The target is a Phasin family protein from Hyphomicrobiales, and the sequence may be one domain of it.

Target: MAYGKLSENGLKTAIDQTKEAIQRGHDLLKTVAEKPTTKGLELVAASTPLLIEKLEQDLAKLEKALEKKSKA

Starting nanobody, numbered sequentially along the chain shown: QVQLVESGGGLVQAGGSLRLSCAASGFTLSDYVAYWYRQAPGKEREWVAAISSSGRTIRYADSVKGRFTISRDNAKNTVYLQMNSLKPEDTAVYYCNVLSVDGSGGFPNYWGQGTQVTVSA

Nothing here was measured: the structures are computed, and every effect on binding is read from how a structure prediction model scores the interface.

Candidate 1: T57I and L99F

T57I sits in CDR2 and L99F in CDR3. Together they make a much poorer predicted binder than the starting design, which remains the current lead. In that lead, the binder's Thr57 packs against target Leu50 and hydrogen-bonds to target Glu53, while Leu99 packs against target Leu51. With both mutations, the model no longer settles on a reliable placement, so there are no new contacts to read. Ile57 cannot make the side-chain hydrogen bond and Phe99 is bulkier than Leu, so either change could plausibly contribute, but the pair doesn't say which matters more.

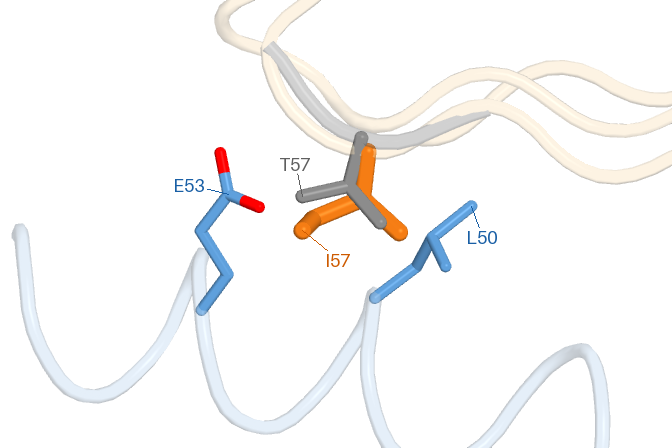
Close-up of T57I laid onto the earlier design's pose, with target Leu50 and Glu53; the old side chain is gray, the new one orange and the target's residues blue. Only one of the repeated predictions is pictured each time, with dashes for its possible hydrogen bonds; only those that persist from model to model count as bonds in the text.

Candidate 2: S100T and D102T

Both mutations are in CDR3. The pair is predicted to improve binding, and it becomes the current lead. Ser100 only grazes target Lys54 beforehand; Thr100 lies near Lys54 and also reaches the edge of Leu51. Residue 102 stays at the margin of target Leu55 before and after. These are light contacts, so they explain the gain only in part. One likely factor is that D102T removes a negative charge beside a greasy leucine, though the two mutations aren't separated.

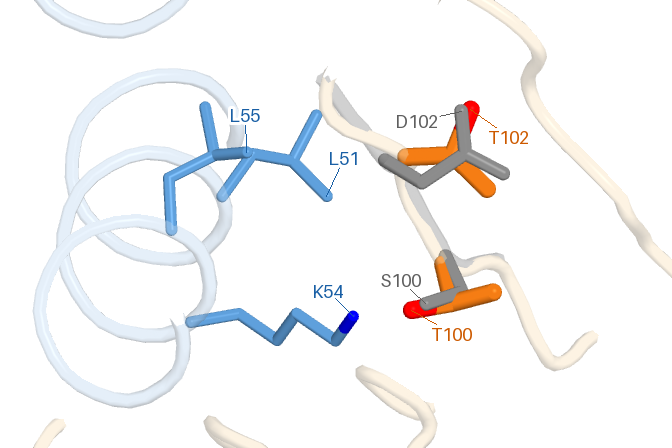
Close-up of S100T and D102T, with target Leu51, Lys54 and Leu55.

Candidate 3: Y35E and R56F

Y35E is in CDR1 and R56F in CDR2. This combination is expected to reduce affinity sharply, so the current lead stays in place. The lead's Tyr35 packs on target Leu43 and Ser47 and hydrogen-bonds to Ser47. Arg56 is more peripheral, close to target Glu53 and Gln57 without a firm contact. The double mutant gives no dependable pose. Glu35 would put a negative charge where an aromatic ring had rested against Leu43, which is a probable part of the problem; R56F also takes a positive charge away from the neighborhood of Glu53.

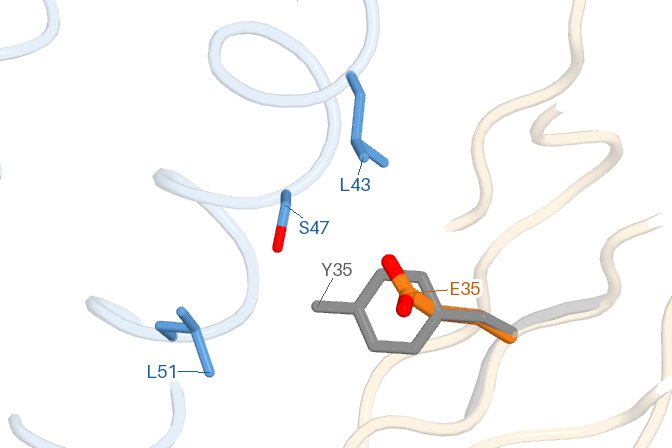
Close-up of Y35E laid onto the earlier design's pose, with target Leu43, Ser47 and Leu51.

Candidate 4: S54T and N109S

S54T falls in CDR2 and N109S near the end of CDR3. The result is a better predicted binder, and both mutations carry forward. Ser54 hydrogen-bonds to target Glu53, and Thr54 does the same, so the hydroxyl's role is preserved. Position 109 has no steady contact with the target in either version. The listed contacts therefore don't account for the improvement. Thr's extra methyl group may help at position 54, but that is only a guess.

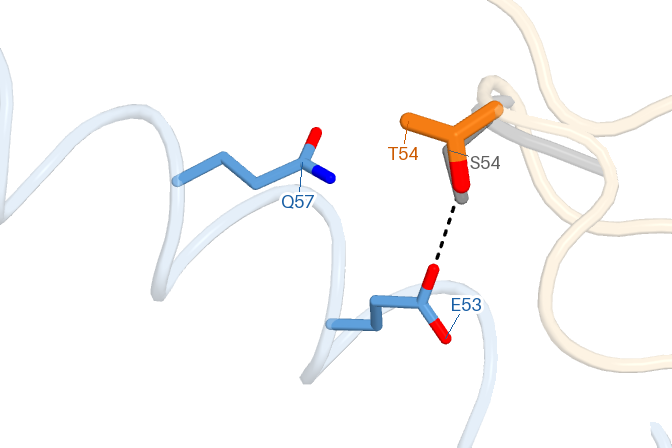
Close-up of S54T, with target Glu53 and Gln57.

Candidate 5: S52M and V101W

Here S52M changes CDR2 and V101W changes CDR3. The pair is computed to be strongly unfavorable, and the current lead is kept. Ser52 packs on target Leu50 and hydrogen-bonds to Glu53. Val101 packs on target Leu51 and Leu55, while its backbone, not its side chain, hydrogen-bonds to Lys54. Once both residues are replaced, the predicted arrangement can't be trusted. Each new side chain is much larger than the old one, so crowding is a reasonable suspicion at either site.

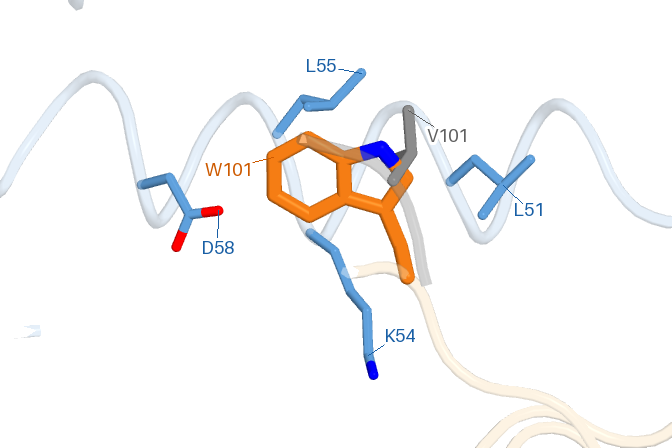
Close-up of V101W, with target Leu51, Lys54, Leu55 and Asp58.

Candidate 6: R59H and L99K

R59H lies in CDR2, L99K in CDR3. Together they are expected to hurt binding badly, and neither is retained. In the current lead, Arg59 packs along target Ala46, and Leu99 packs against target Leu51. The model finds no convincing pose for the double mutant. Lys99 would bring a positive charge to a spot where leucine meets leucine, a likely mismatch, although R59H may contribute too.

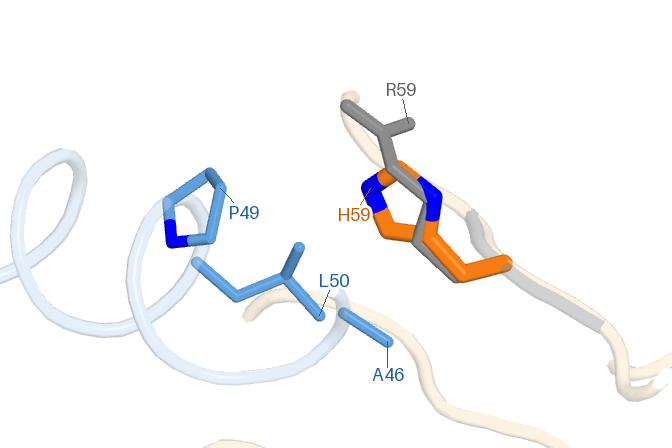
Close-up of R59H laid onto the earlier design's pose, with target Ala46, Pro49 and Leu50.

Candidate 7: D31E and T100E

D31E is in CDR1, and T100E revisits a CDR3 position. The pair is predicted to impair binding severely, leaving the current lead untouched. This time the contacts can be read. Asp31 had merely been near target Lys54; Glu31 forms a salt bridge with it, but also sits close to the like charge of target Asp58. Residue 100 leaves the vicinity of Leu51 and Lys54 and ends up near target Met1. Leu99, which isn't mutated, loses its packing on Leu51. The new salt bridge evidently doesn't compensate in the prediction, perhaps because added negative charge disturbs this part of the interface.

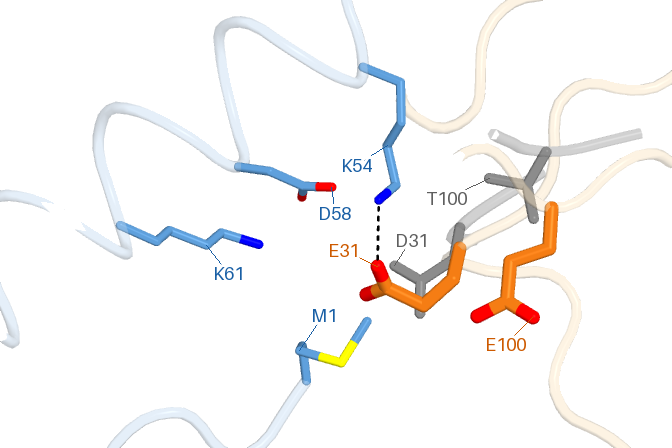
Close-up of D31E and T100E, with target Met1, Lys54, Asp58 and Lys61.

Candidate 8: Y35W and S52K

Y35W returns to CDR1 and S52K to CDR2. This is a far poorer predicted binder than the current lead, which stands. Tyr35 packs on target Leu43 and Ser47 with a hydrogen bond to Ser47; Ser52 packs on target Leu50 and bonds to Glu53. No reliable placement survives the double change. Trp35 is still aromatic, but it is larger and lacks tyrosine's hydroxyl. Lys52 has a charge that should suit Glu53, yet it is far longer than serine, so size may outweigh charge there.

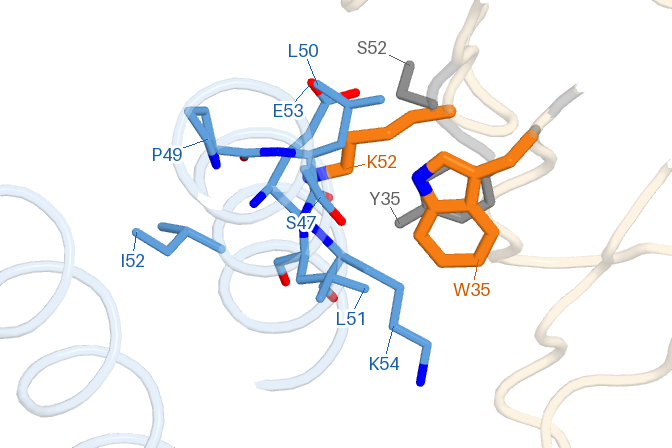
Close-up of Y35W and S52K laid onto the earlier design's pose, with target Ser47, Pro49, Leu50, Leu51, Ile52, Glu53 and Lys54.

Candidate 9: T57V and R59Y

Both mutations are in CDR2. A large loss of affinity is expected, and the current lead doesn't change. Thr57 contributes packing on target Leu50 and a hydrogen bond to Glu53; Arg59 packs on target Ala46. The model can't place the mutant with any confidence. Val57 is close to threonine in size but has no hydroxyl, while Tyr59 swaps a long, flexible, charged chain for a ring. Either loss could matter.

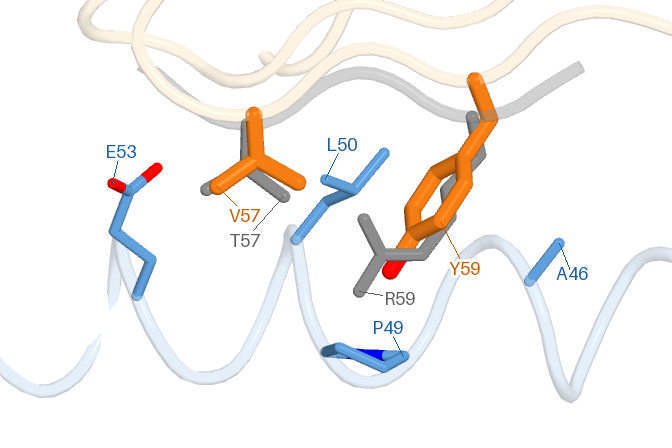
Close-up of R59Y and T57V, with target Ala46, Pro49, Leu50 and Glu53.

Candidate 10: S52Q and G105N

S52Q is in CDR2 and G105N in CDR3. The two are computed to be highly unfavorable together, so the design reverts to the current lead. Ser52 has the same paired role as before, against target Leu50 and Glu53. Gly105 lies just beside target Arg24. With the mutations in place, the pose becomes unreliable. Gln52 is polar like serine, so polarity alone doesn't seem to be enough; its greater bulk is a more plausible difficulty.

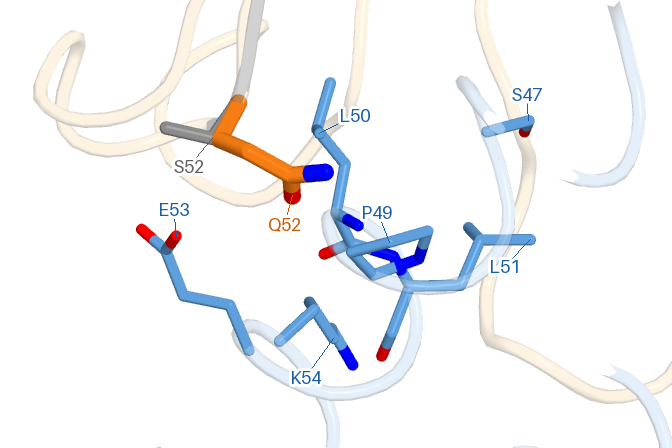
Close-up of S52Q laid onto the earlier design's pose, with target Ser47, Pro49, Leu50, Leu51, Glu53 and Lys54.

Candidate 11: Y35P and T54N

Y35P affects CDR1, and T54N affects CDR2. The outcome is much weaker predicted binding, and the current lead holds. Pro35 has neither the aromatic ring that packs on target Leu43 and Ser47 nor the hydroxyl that tyrosine offers. Asn54 is still polar, but the pose is too uncertain to show whether it keeps Thr54's hydrogen bond to target Glu53. The loss of Tyr35 is a likely contributor, though not an isolated one.

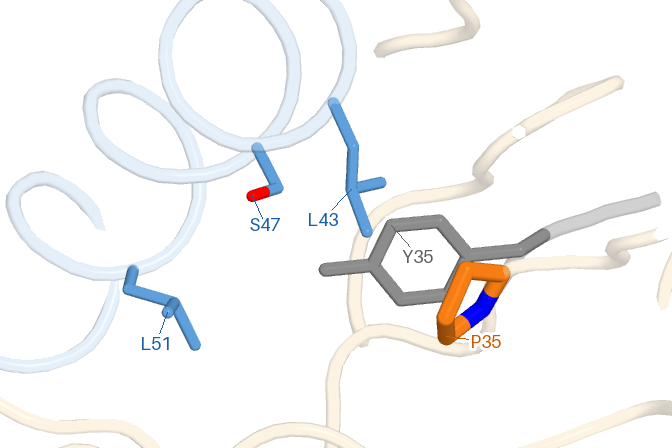
Close-up of Y35P, with target Leu43, Ser47 and Leu51.

Candidate 12: T57L and P108E

T57L is in CDR2 and P108E in CDR3. The pair is expected to enhance affinity, and it becomes the current lead. Thr57 gives up its hydrogen bond to target Glu53; in exchange, Leu57 packs on both Pro49 and Leu50. Nearby, Thr54 now also packs on Glu53. Residue 108 makes no steady target contact before or after. Greater hydrophobic contact at position 57 is the most natural reading, although P108E can't be ruled out as a contributor.

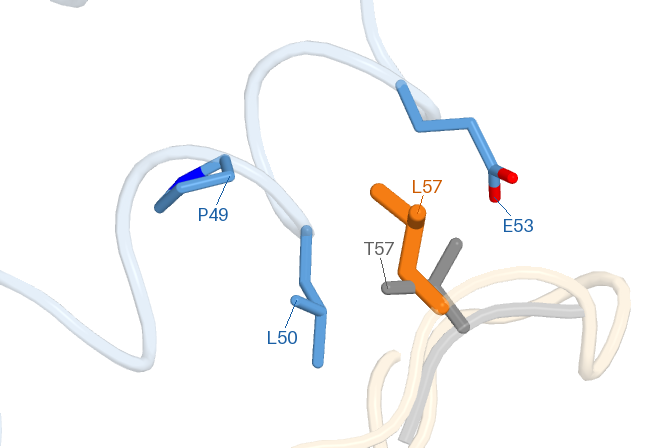
Close-up of T57L, with target Pro49, Leu50 and Glu53.

Candidate 13: L57V and T100S

L57V is in CDR2 and T100S in CDR3. This version is a poorer predicted binder, so Leu57 and Thr100 stay. Val57 still packs on target Leu50 and gains contact with Glu53, but it loses Pro49. Residue 100 remains at the fringe of target Lys54 either way. Valine is shorter than leucine, which probably explains the lost proline contact, and that may be part of the decline.

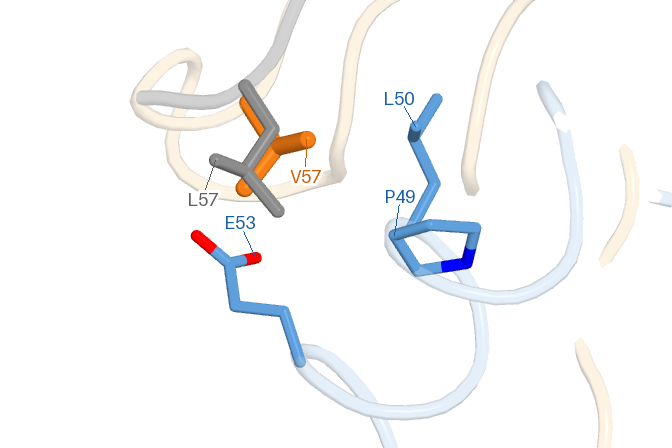
Close-up of L57V, with target Pro49, Leu50 and Glu53.

Candidate 14: V33I and S52Y

V33I lies in CDR1, S52Y in CDR2. They are predicted to impair binding heavily, and the current lead is unchanged. Val33 packs on target Leu50 and Leu51, right beside the spot where Ser52 meets Leu50 and Glu53. The model offers no trustworthy pose for the pair. V33I is a modest enlargement, while S52Y is a drastic one, so the tyrosine looks the likelier source of crowding.

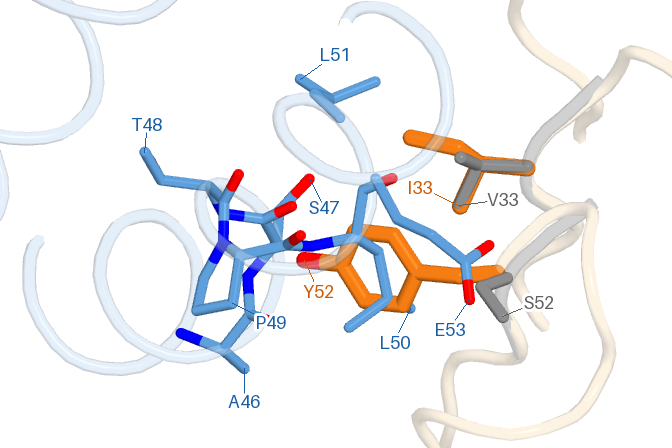
Close-up of S52Y and V33I laid onto the earlier design's pose, with target Ala46, Ser47, Thr48, Pro49, Leu50, Leu51 and Glu53.

Candidate 15: S52H and G103D

S52H is in CDR2 and G103D in CDR3. Binding is expected to suffer greatly, and both mutations are dropped. Ser52 packs on target Leu50 and bonds to Glu53. Gly103 skims past several target residues: Gln17, Thr18, Ala21, Arg24 and Leu55. The placement is no longer dependable after the change. His52 is again much bigger than serine, and Asp103 adds both bulk and charge where glycine has no side chain.

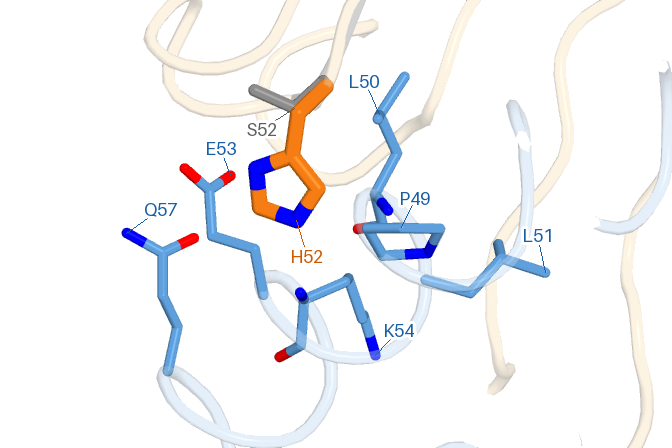
Close-up of S52H laid onto the earlier design's pose, with target Pro49, Leu50, Leu51, Glu53, Lys54 and Gln57.

Candidate 16: L57Y and S104G

L57Y is in CDR2 and S104G in CDR3. The combination is a far poorer predicted binder, and the current lead remains. Tyr57 packs on target Leu50 and Glu53 but, like Val57, loses Pro49. Residue 104 stays marginal to target Gln17 throughout. The contacts change only modestly, so they don't explain so large a drop.

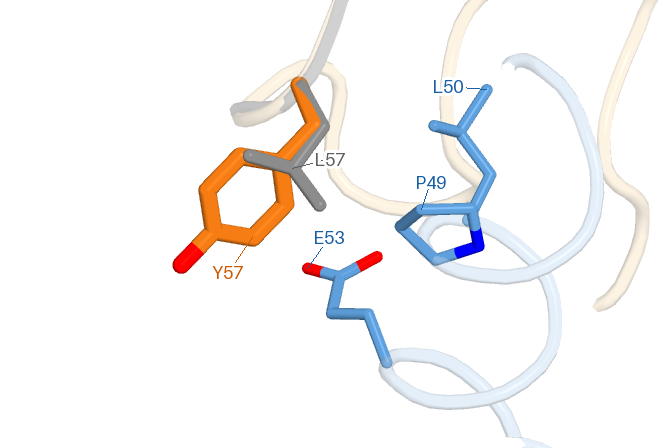
Close-up of L57Y, with target Pro49, Leu50 and Glu53.

What this target wants from a binder

The overall best is the design from candidate 12, a far better predicted binder than the start. It carries S54T, T57L, S100T, D102T, P108E and N109S.

Final design: QVQLVESGGGLVQAGGSLRLSCAASGFTLSDYVAYWYRQAPGKEREWVAAISSTGRLIRYADSVKGRFTISRDNAKNTVYLQMNSLKPEDTAVYYCNVLTVTGSGGFESYWGQGTQVTVSA

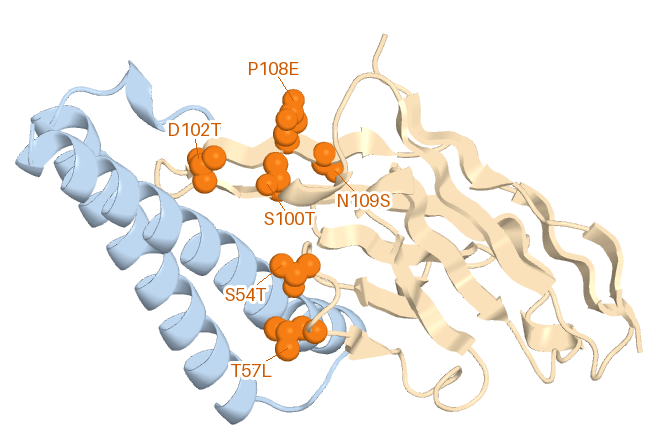
The whole final complex, with the target in pale blue, the binder in pale orange and the side chains that differ from the start as orange spheres.

The predictions favor a mostly hydrophobic surface set against target Leu43, Leu50, Leu51 and Leu55, with polar contacts at its edges. Tyr35 seems to need both its ring and its hydroxyl: Glu, Trp and Pro all came out much worse, though always with a partner mutation. Tyr37 and Trp47 pack around Leu43 and were never varied.

Position 52 favors a small polar side chain. Met, Lys, Gln, Tyr and His all fared much worse in pairs, and greater size is what they share. At position 54, Thr keeps the hydrogen bond to Glu53. At position 57, Leu is favored, reaching both Pro49 and Leu50; Ile, Val and Tyr all sat in losing pairs.

In CDR3, the predictions favor keeping Leu99 and Val101 against the leucines, and small, neutral threonines at 100 and 102. Bulk or charge in this loop is best avoided, as is replacing Arg59 with an aromatic ring. One loose end is the binder's Asp62, which sits near the like charge of target Glu42 and was never tested.